Student: The target is dihydrofolate reductase: MLSLIVAMAAGRVIGRDGDLPWRIPGDLKHFKATTLGKPVVMGRKTWESLGQALPDRANIIVTRNPFYCVAGAYVTGSVEAALELAARFIEGMDGDGSDEVMIIGGAEIYAQTLGRADRLYLTEVHLEVEGDAFFPEFDEAQWTEQSRHDVPPEGETPGYSIRVLERQPASSKVTTRDPSSGSIEVE

The starting minibinder is: MREKVYRDPDGIPYAYLSSEAGDDPDKVGVLFFSPDGDSFINIVVPRDQVEEAIEFAREFFRRLRRRRQ

Co-folded model of the target and the binder:
Amino acid sequence: MLSLIVAMAAGRVIGRDGDLPWRIPGDLKHFKATTLGKPVVMGRKTWESLGQALPDRANIIVTRNPFYCVAGAYVTGSVEAALELAARFIEGMDGDGSDEVMIIGGAEIYAQTLGRADRLYLTEVHLEVEGDAFFPEFDEAQWTEQSRHDVPPEGETPGYSIRVLERQPASSKVTTRDPSSGSIEVE
Amino acid sequence: MREKVYRDPDGIPYAYLSSEAGDDPDKVGVLFFSPDGDSFINIVVPRDQVEEAIEFAREFFRRLRRRRQ
């Protein structure tokens, strides 16, 4: 199962100058609980914004630089290789229940993976802020909202909504055959 | 810094050991290339786990190549 987890403000803003333009402890708790014990896949910029490996999770970095070398993570050159590596970690978990691979950002990695994703964990932050990194556009009609939890603003913390979306089964929609649709058949 | 190059019987390099960027002398970076050169893994491991890391990478690229074909 391929899942994306993201927090975004109005206009799909996910970052500014390599950092989050907000601090929401409830979203951080949600992120930890949702990703714990699962392989996480990210781009180099996202890794550098974390500052350290996420504990109790296999950390996988995608970069074109083969000489990028960091303690606490596996570095590889493509999303395809990262997903295969994540699958190896899931097999090693000995049926511990989860088969989820978590895409945790940034914008380029989201864009490369969204078309294949089965599930989205969306935190909609109720802010209008300027940013330079964005979550890709997607058609919500292709997704079913499985859960929604709305949190009102409190003090200086903005309100937010935690949504879990699942992709609608392909059998419920007639699809036009094209090269991108054909890649799904190799699963 | 490359410390060692692993080569197949034909002399083609397939793995490189390097000093980790700075911090732990008991650890080493292992850069492993797929046989076709199109993919890589780079990982930091304890020095006594290098051979295990190489074997993991070789098996991983075997599986990745089958998926591409």

Tutor: All structures and outcomes here are computed predictions, and none has been tested by experiment.

Student: In the first trial, binder Ala21 grazes target Cys69, while binder Phe40 lies against target Arg64 to Pro66 and Val75 to Gly77. Could you check whether A21L/F40S gives the target a stronger partner than the starting design?

Tutor: No, a far weaker one is predicted, with no reliable bound structure. Losing the broad aromatic contact is a plausible cause, though the two changes aren't separated. The starting design remains our reference, the best so far.

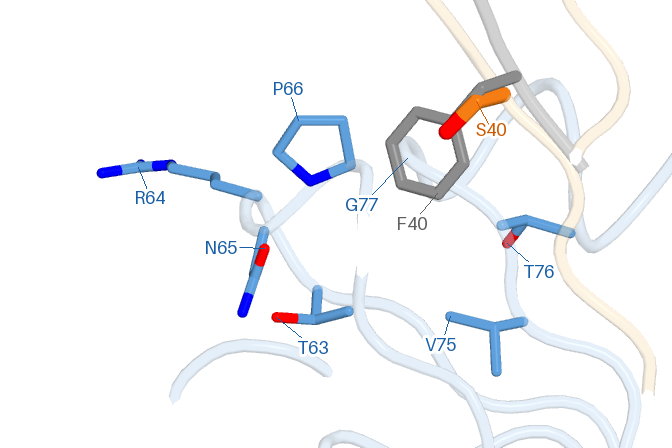
F40S is shown near target Thr63 to Pro66 and Val75 to Gly77, with the old side chain gray, the new one orange and target residues blue. Each close-up shows one of several predicted models, with close polar atoms joined by dashes; the text counts only contacts that most of the models share.

Student: Leu31, on the binder's third strand, touches target Pro66 and Phe67. How does L31I change affinity?

Tutor: It is predicted to raise it greatly, so L31I enters the reference. Ile31 keeps both partners. Binder Tyr16 gains contact with target Phe67, and binder Asn42 with target Val75, while the binder's helix loses some packing against target Glu80 and Arg88. Isoleucine's beta-branched shape suits strands and may seat the sheet better.

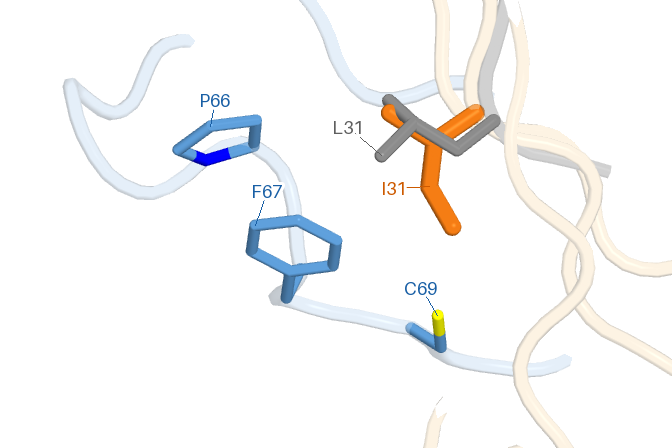
L31I is shown with target Pro66, Phe67 and Cys69.

Student: On the binder's helix, Glu59 hardly reaches target Arg88, and Leu64 rests on target Glu84. Does the binder bind better with E59D/L64Y?

Tutor: Yes, better in the model, and both are kept. Asp59 forms a salt bridge with target Arg88, and Tyr64 covers target Ala81 and Glu84. Binder Phe60 loses target Ala81, and binder Arg68 loses its bridge to target Glu80. Either the new bridge or the larger ring could explain the gain.

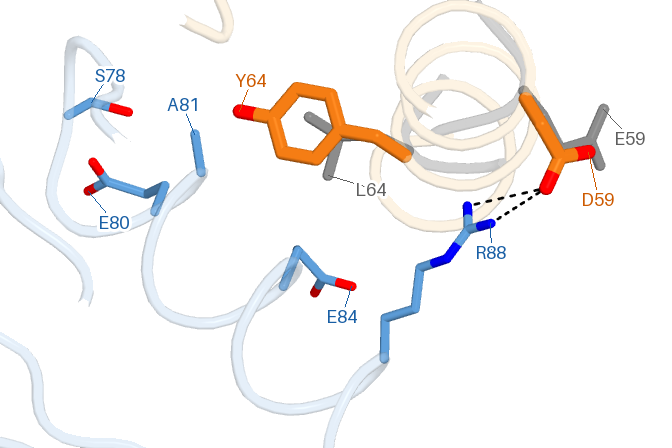
E59D/L64Y is shown with target Glu80, Ala81, Glu84 and Arg88.

Student: Binder Ile31 meets target Pro66 and Phe67, and binder Phe40 spans target Asn65, Pro66 and Val75 to Gly77. What verdict would you give I31V/F40A?

Tutor: Unfavourable; predicted binding falls sharply, and the reference stands. No dependable complex emerges. Both side chains shrink beside target Pro66, probably removing too much nonpolar packing.

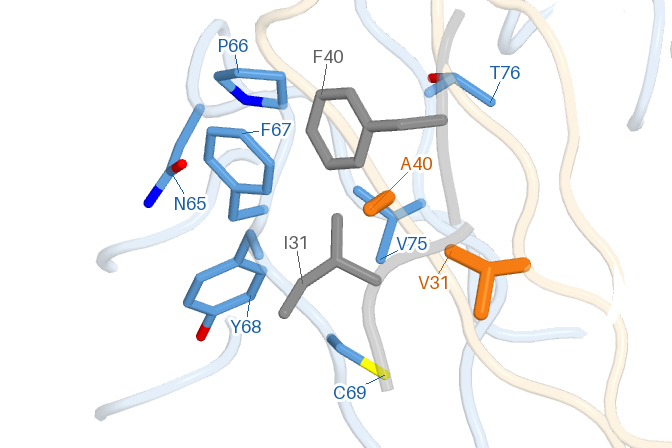
I31V/F40A is shown with target Asn65 to Cys69, Val75 and Thr76.

Student: Phe56, on the binder's helix, contacts target Tyr74, Leu85 and Arg88. Could you check whether F56L makes a stronger partner than the reference?

Tutor: No, a weaker one is expected, so it is dropped. Leu56 has no lasting target contact. Although hydrophobic, leucine apparently lacks the ring's reach across the target's strand and helix.

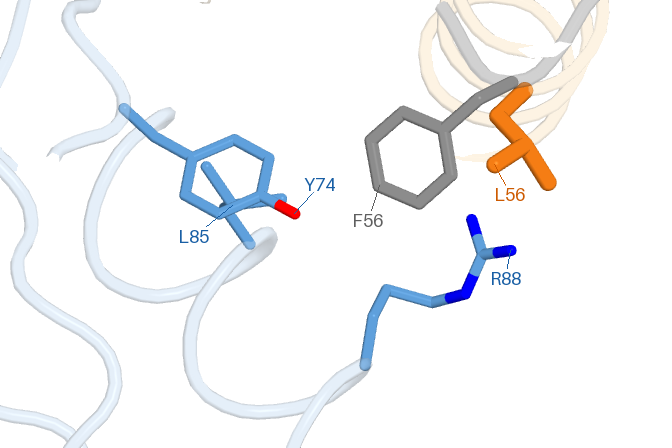
F56L is shown with target Tyr74, Leu85 and Arg88.

Student: Ile43, on the binder's fourth strand, leans on target Tyr74. How does I43Y change affinity?

Tutor: The model suggests it is unchanged, so Ile43 stays. Tyr43 touches the same residue. Binder Ile41 gains target Leu85, but binder Val44 loses target Cys69 and binder Phe56 loses target Tyr74, so the shifts may cancel.

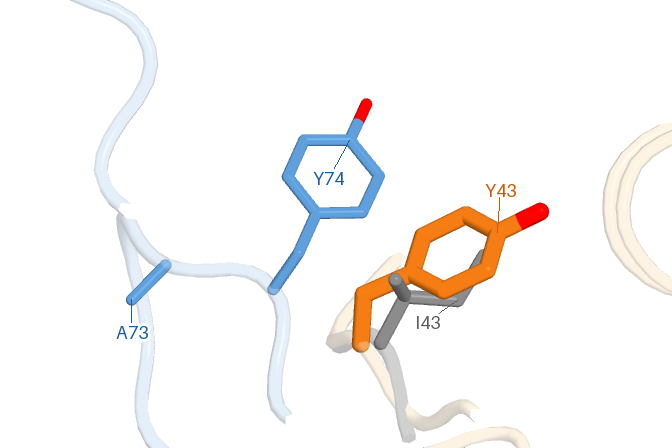
I43Y is shown with target Ala73 and Tyr74.

Student: Phe33, on the binder's third strand, touches target Pro66. Is binding better with F33A?

Tutor: No, it is predicted to be about the same, and the reference holds. Ala33 makes no stable contact, and the binder's sheet loses some packing, including Ile31 against target Pro66 and Phe67. Binder Phe60 regains target Ala81. The ring at 33 seems dispensable despite being at the interface.

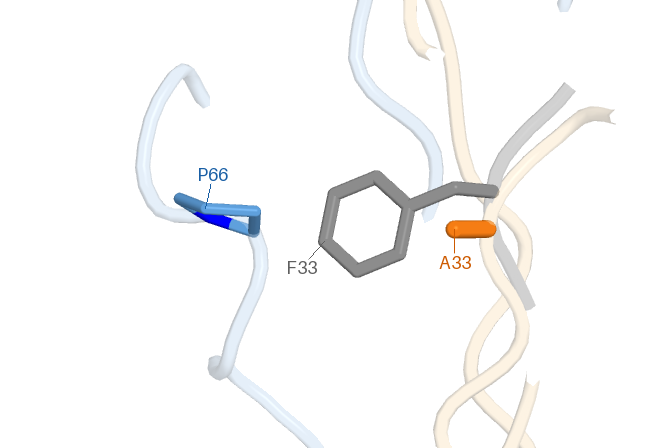
F33A is shown with target Pro66.

Student: Glu20, in a binder loop, only brushes target Cys69. What is your verdict on E20D?

Tutor: Neutral; computed binding is flat, and the reference is unchanged. Asp20 keeps the charge and the marginal contact, which probably explains why.

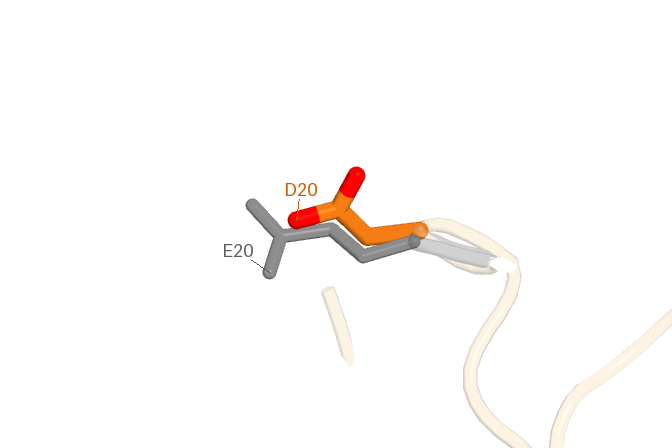
E20D is shown with no target residue near enough to draw.

Student: Ala15, on the binder's second strand, has no regular target contact, whereas binder Phe40 sits against target Asn65, Pro66 and Val75 to Gly77. Would A15R/F40L give a stronger partner?

Tutor: No, a far weaker one in the model, so neither is kept. Leu40 retains only target Pro66, Arg15 finds no partner, and binder Tyr16, Ile31 and Phe33 each lose a contact. Leucine probably cannot fill the ring's space, though Arg15 might also disturb the sheet.

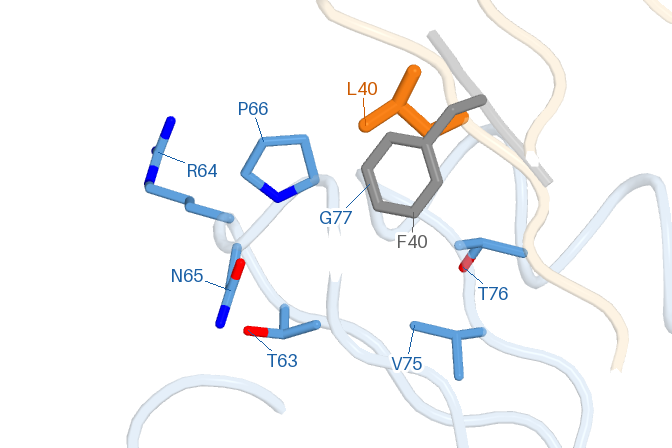
F40L is shown with target Thr63 to Pro66 and Val75 to Gly77.

Student: Binder Asp59 has that salt bridge to target Arg88. How does D59A change affinity?

Tutor: Predicted affinity is about level, and Asp59 stays. Ala59 scarcely reaches the arginine, so the bridge seems worth little, perhaps because water competes for both charges. That points to Tyr64 as the likelier source of the earlier gain.

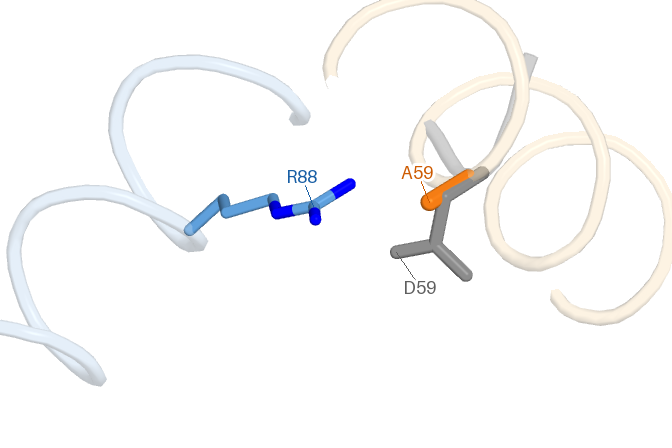
D59A is shown with target Arg88.

Student: Binder Ala21 skims target Cys69 from its loop, and Val44, on the binder's fourth strand, meets target Cys69, Val70 and Ala71. Does A21I/V44F bind better?

Tutor: No, about the same by prediction, so neither is adopted. Ile21 now presses on target Cys69, Phe44 keeps the same three partners, and binder Lys27 reaches target Ala71. Binder Phe40 gains target Thr63 and trades its backbone hydrogen bond from target Thr76 to Gly77. Extra bulk seems tolerated here, but the added contacts bring no evident benefit.

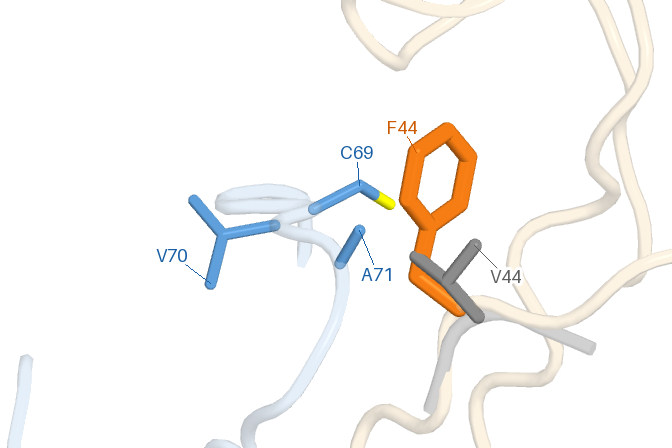
V44F is shown with target Cys69, Val70 and Ala71.

Student: Ser18, on the binder's second strand, just grazes target Cys69. What verdict does S18F get?

Tutor: Unfavourable; modelled binding drops steeply, so Ser18 remains. Phe18 reaches target Phe67, but binder Tyr16 loses that contact and binder Val44 loses target Ala71. The new ring may displace its neighbour and shift the sheet.

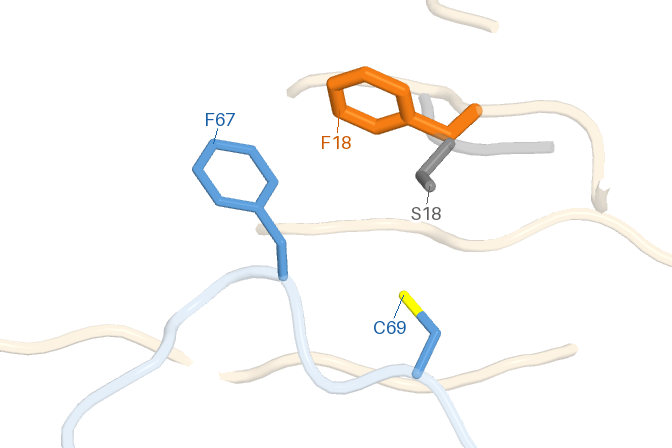
S18F is shown with target Phe67 and Cys69.

Student: On the binder's helix, Asp59 pairs with target Arg88, and Phe60 lies on target Glu84 and Leu85. Could you check whether D59H/F60W gives a stronger partner?

Tutor: No, a much weaker one is predicted, and both are discarded. The binder cannot be placed with confidence. Since alanine was tolerated at 59, crowding by tryptophan is the likelier cause, though histidine could contribute.

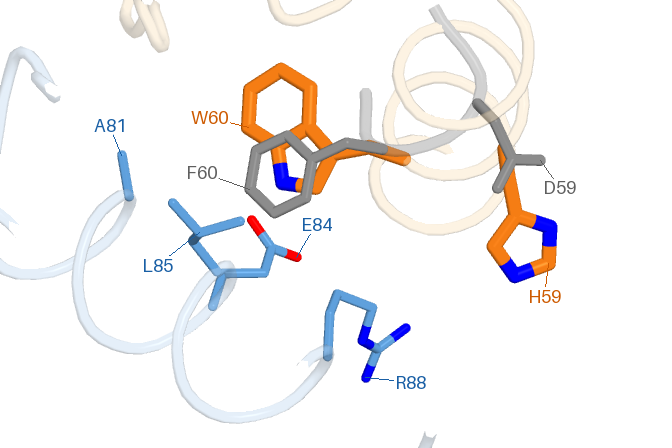
D59H/F60W is shown with target Ala81, Glu84, Leu85 and Arg88.

Student: In the binder's sheet, Tyr16 rests on target Phe67, and Gly29 hardly touches target Cys69. How does Y16F/G29D change affinity?

Tutor: It is expected to lower it greatly, leaving the reference as it is. There is no trustworthy bound structure to inspect. Aspartate may force charge and bulk into a tight space, or the tyrosine hydroxyl may matter; this trial cannot tell which.

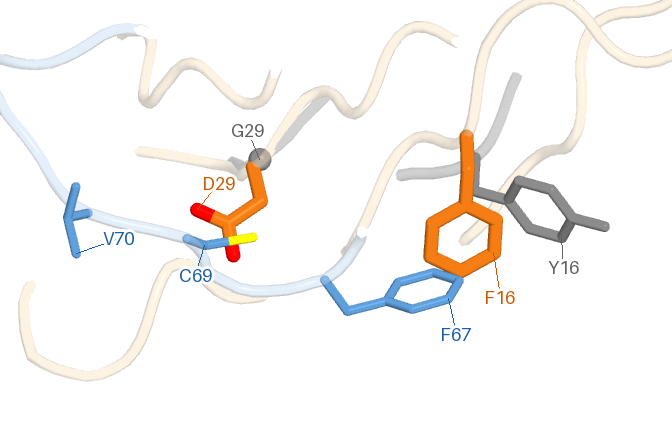
Y16F/G29D is overlaid on the reference's pose beside target Phe67, Cys69 and Val70.

Student: Binder Glu20 brushes target Cys69, and binder Ile43 contacts target Tyr74. Does the binder do better with E20D/I43M?

Tutor: Yes, predicted binding is better, and both join the reference. Asp20 and Met43 keep those same contacts, while binder Phe56 loses target Tyr74. E20D alone was neutral, which suggests methionine is responsible. Its flexible chain may fit the tyrosine more closely, but the contacts don't explain the gain.

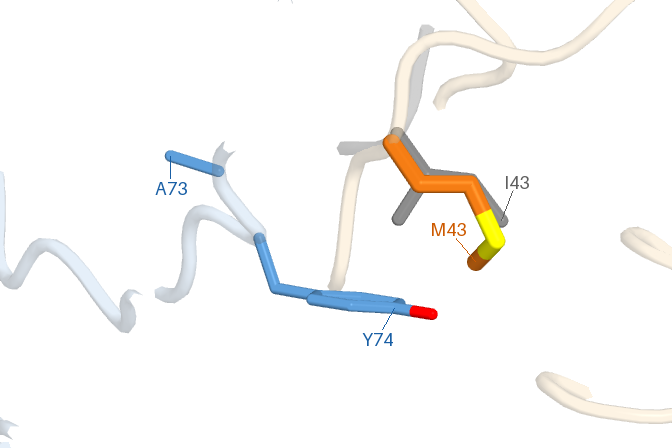
I43M is shown with target Ala73 and Tyr74.

Student: Binder Phe40 still covers target Asn65, Pro66 and Val75 to Gly77, and binder Tyr64 covers target Ala81 and Glu84. What verdict would you give F40V/Y64V?

Tutor: Unfavourable; computed binding goes far down, and neither is retained. No convincing complex forms. Replacing both rings with valine probably strips packing from sheet and helix together.

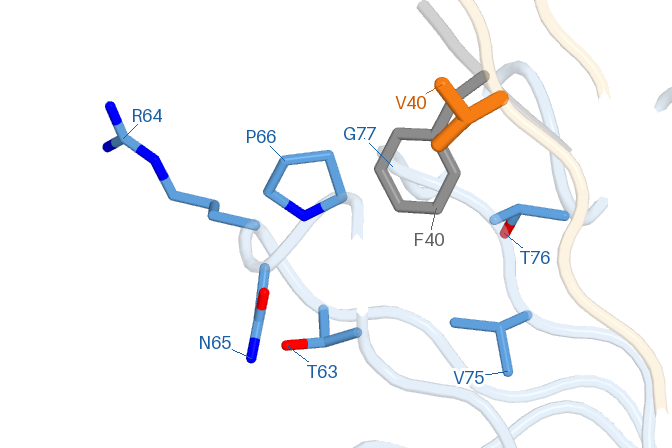
F40V is shown with target Thr63 to Pro66 and Val75 to Gly77.

Student: Ser19, in a binder loop, has no persistent target contact. Would S19M make a stronger partner than the reference?

Tutor: No, a weaker one is predicted, so Ser19 stays. Met19 has no persistent contact either, so the interface offers no explanation. The loop may simply prefer a small polar residue.

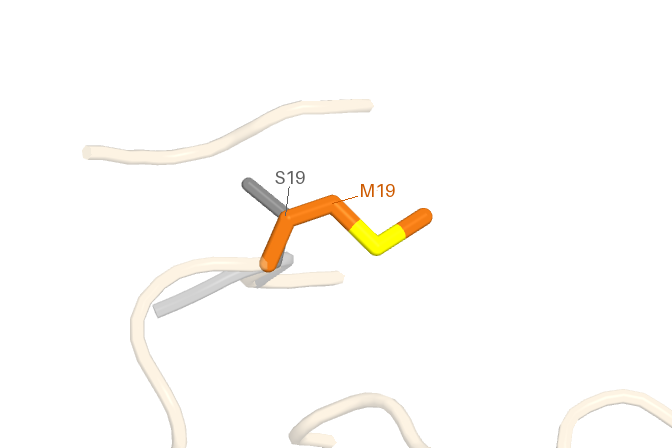
S19M is shown with no target residue near enough to draw.

Student: Which design comes out best overall?

Tutor: The one carrying E20D/L31I/I43M/E59D/L64Y. It is predicted to bind far better than the start, with a confidently modelled interface: MREKVYRDPDGIPYAYLSSDAGDDPDKVGVIFFSPDGDSFINMVVPRDQVEEAIEFARDFFRRYRRRRQ

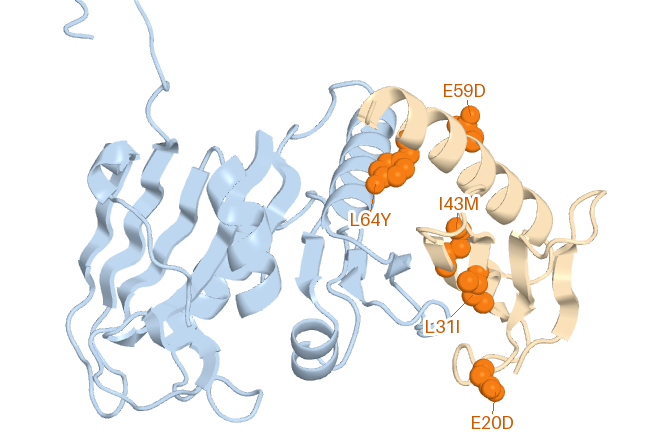
The final complex has the target in pale blue, the binder in pale orange and side chains that differ from the start as orange spheres.

Student: What does this target want from a binder?

Tutor: The predictions favour a sheet fitted against the target's Asn65 to Ala71 loop and Tyr74 to Thr76 strand. On the binder, that means phenylalanine at 40: every variant with a smaller residue there fared far worse, although each carried a second change. It also means isoleucine at 31 for target Pro66 and Phe67, and probably methionine at 43 for target Tyr74. Binder Asn42, never varied, hydrogen-bonds to the backbone of target Pro66, Tyr68 and Val75.

Against the target's helix, they favour aromatic binder residues: Phe56 at target Leu85, Arg88 and Phe89, Phe60 at target Glu84 and Leu85, and Tyr64 at target Ala81 and Glu84. Binder Arg63 and Arg67 add salt bridges of untested value, while the bridge from binder Asp59 and the ring of binder Phe33 appear optional.

The predictions argue against shrinking binder positions 40 or 56 and against adding bulk at 18 or 19. Less certainly, they also disfavour aspartate at 29 and tryptophan at 60.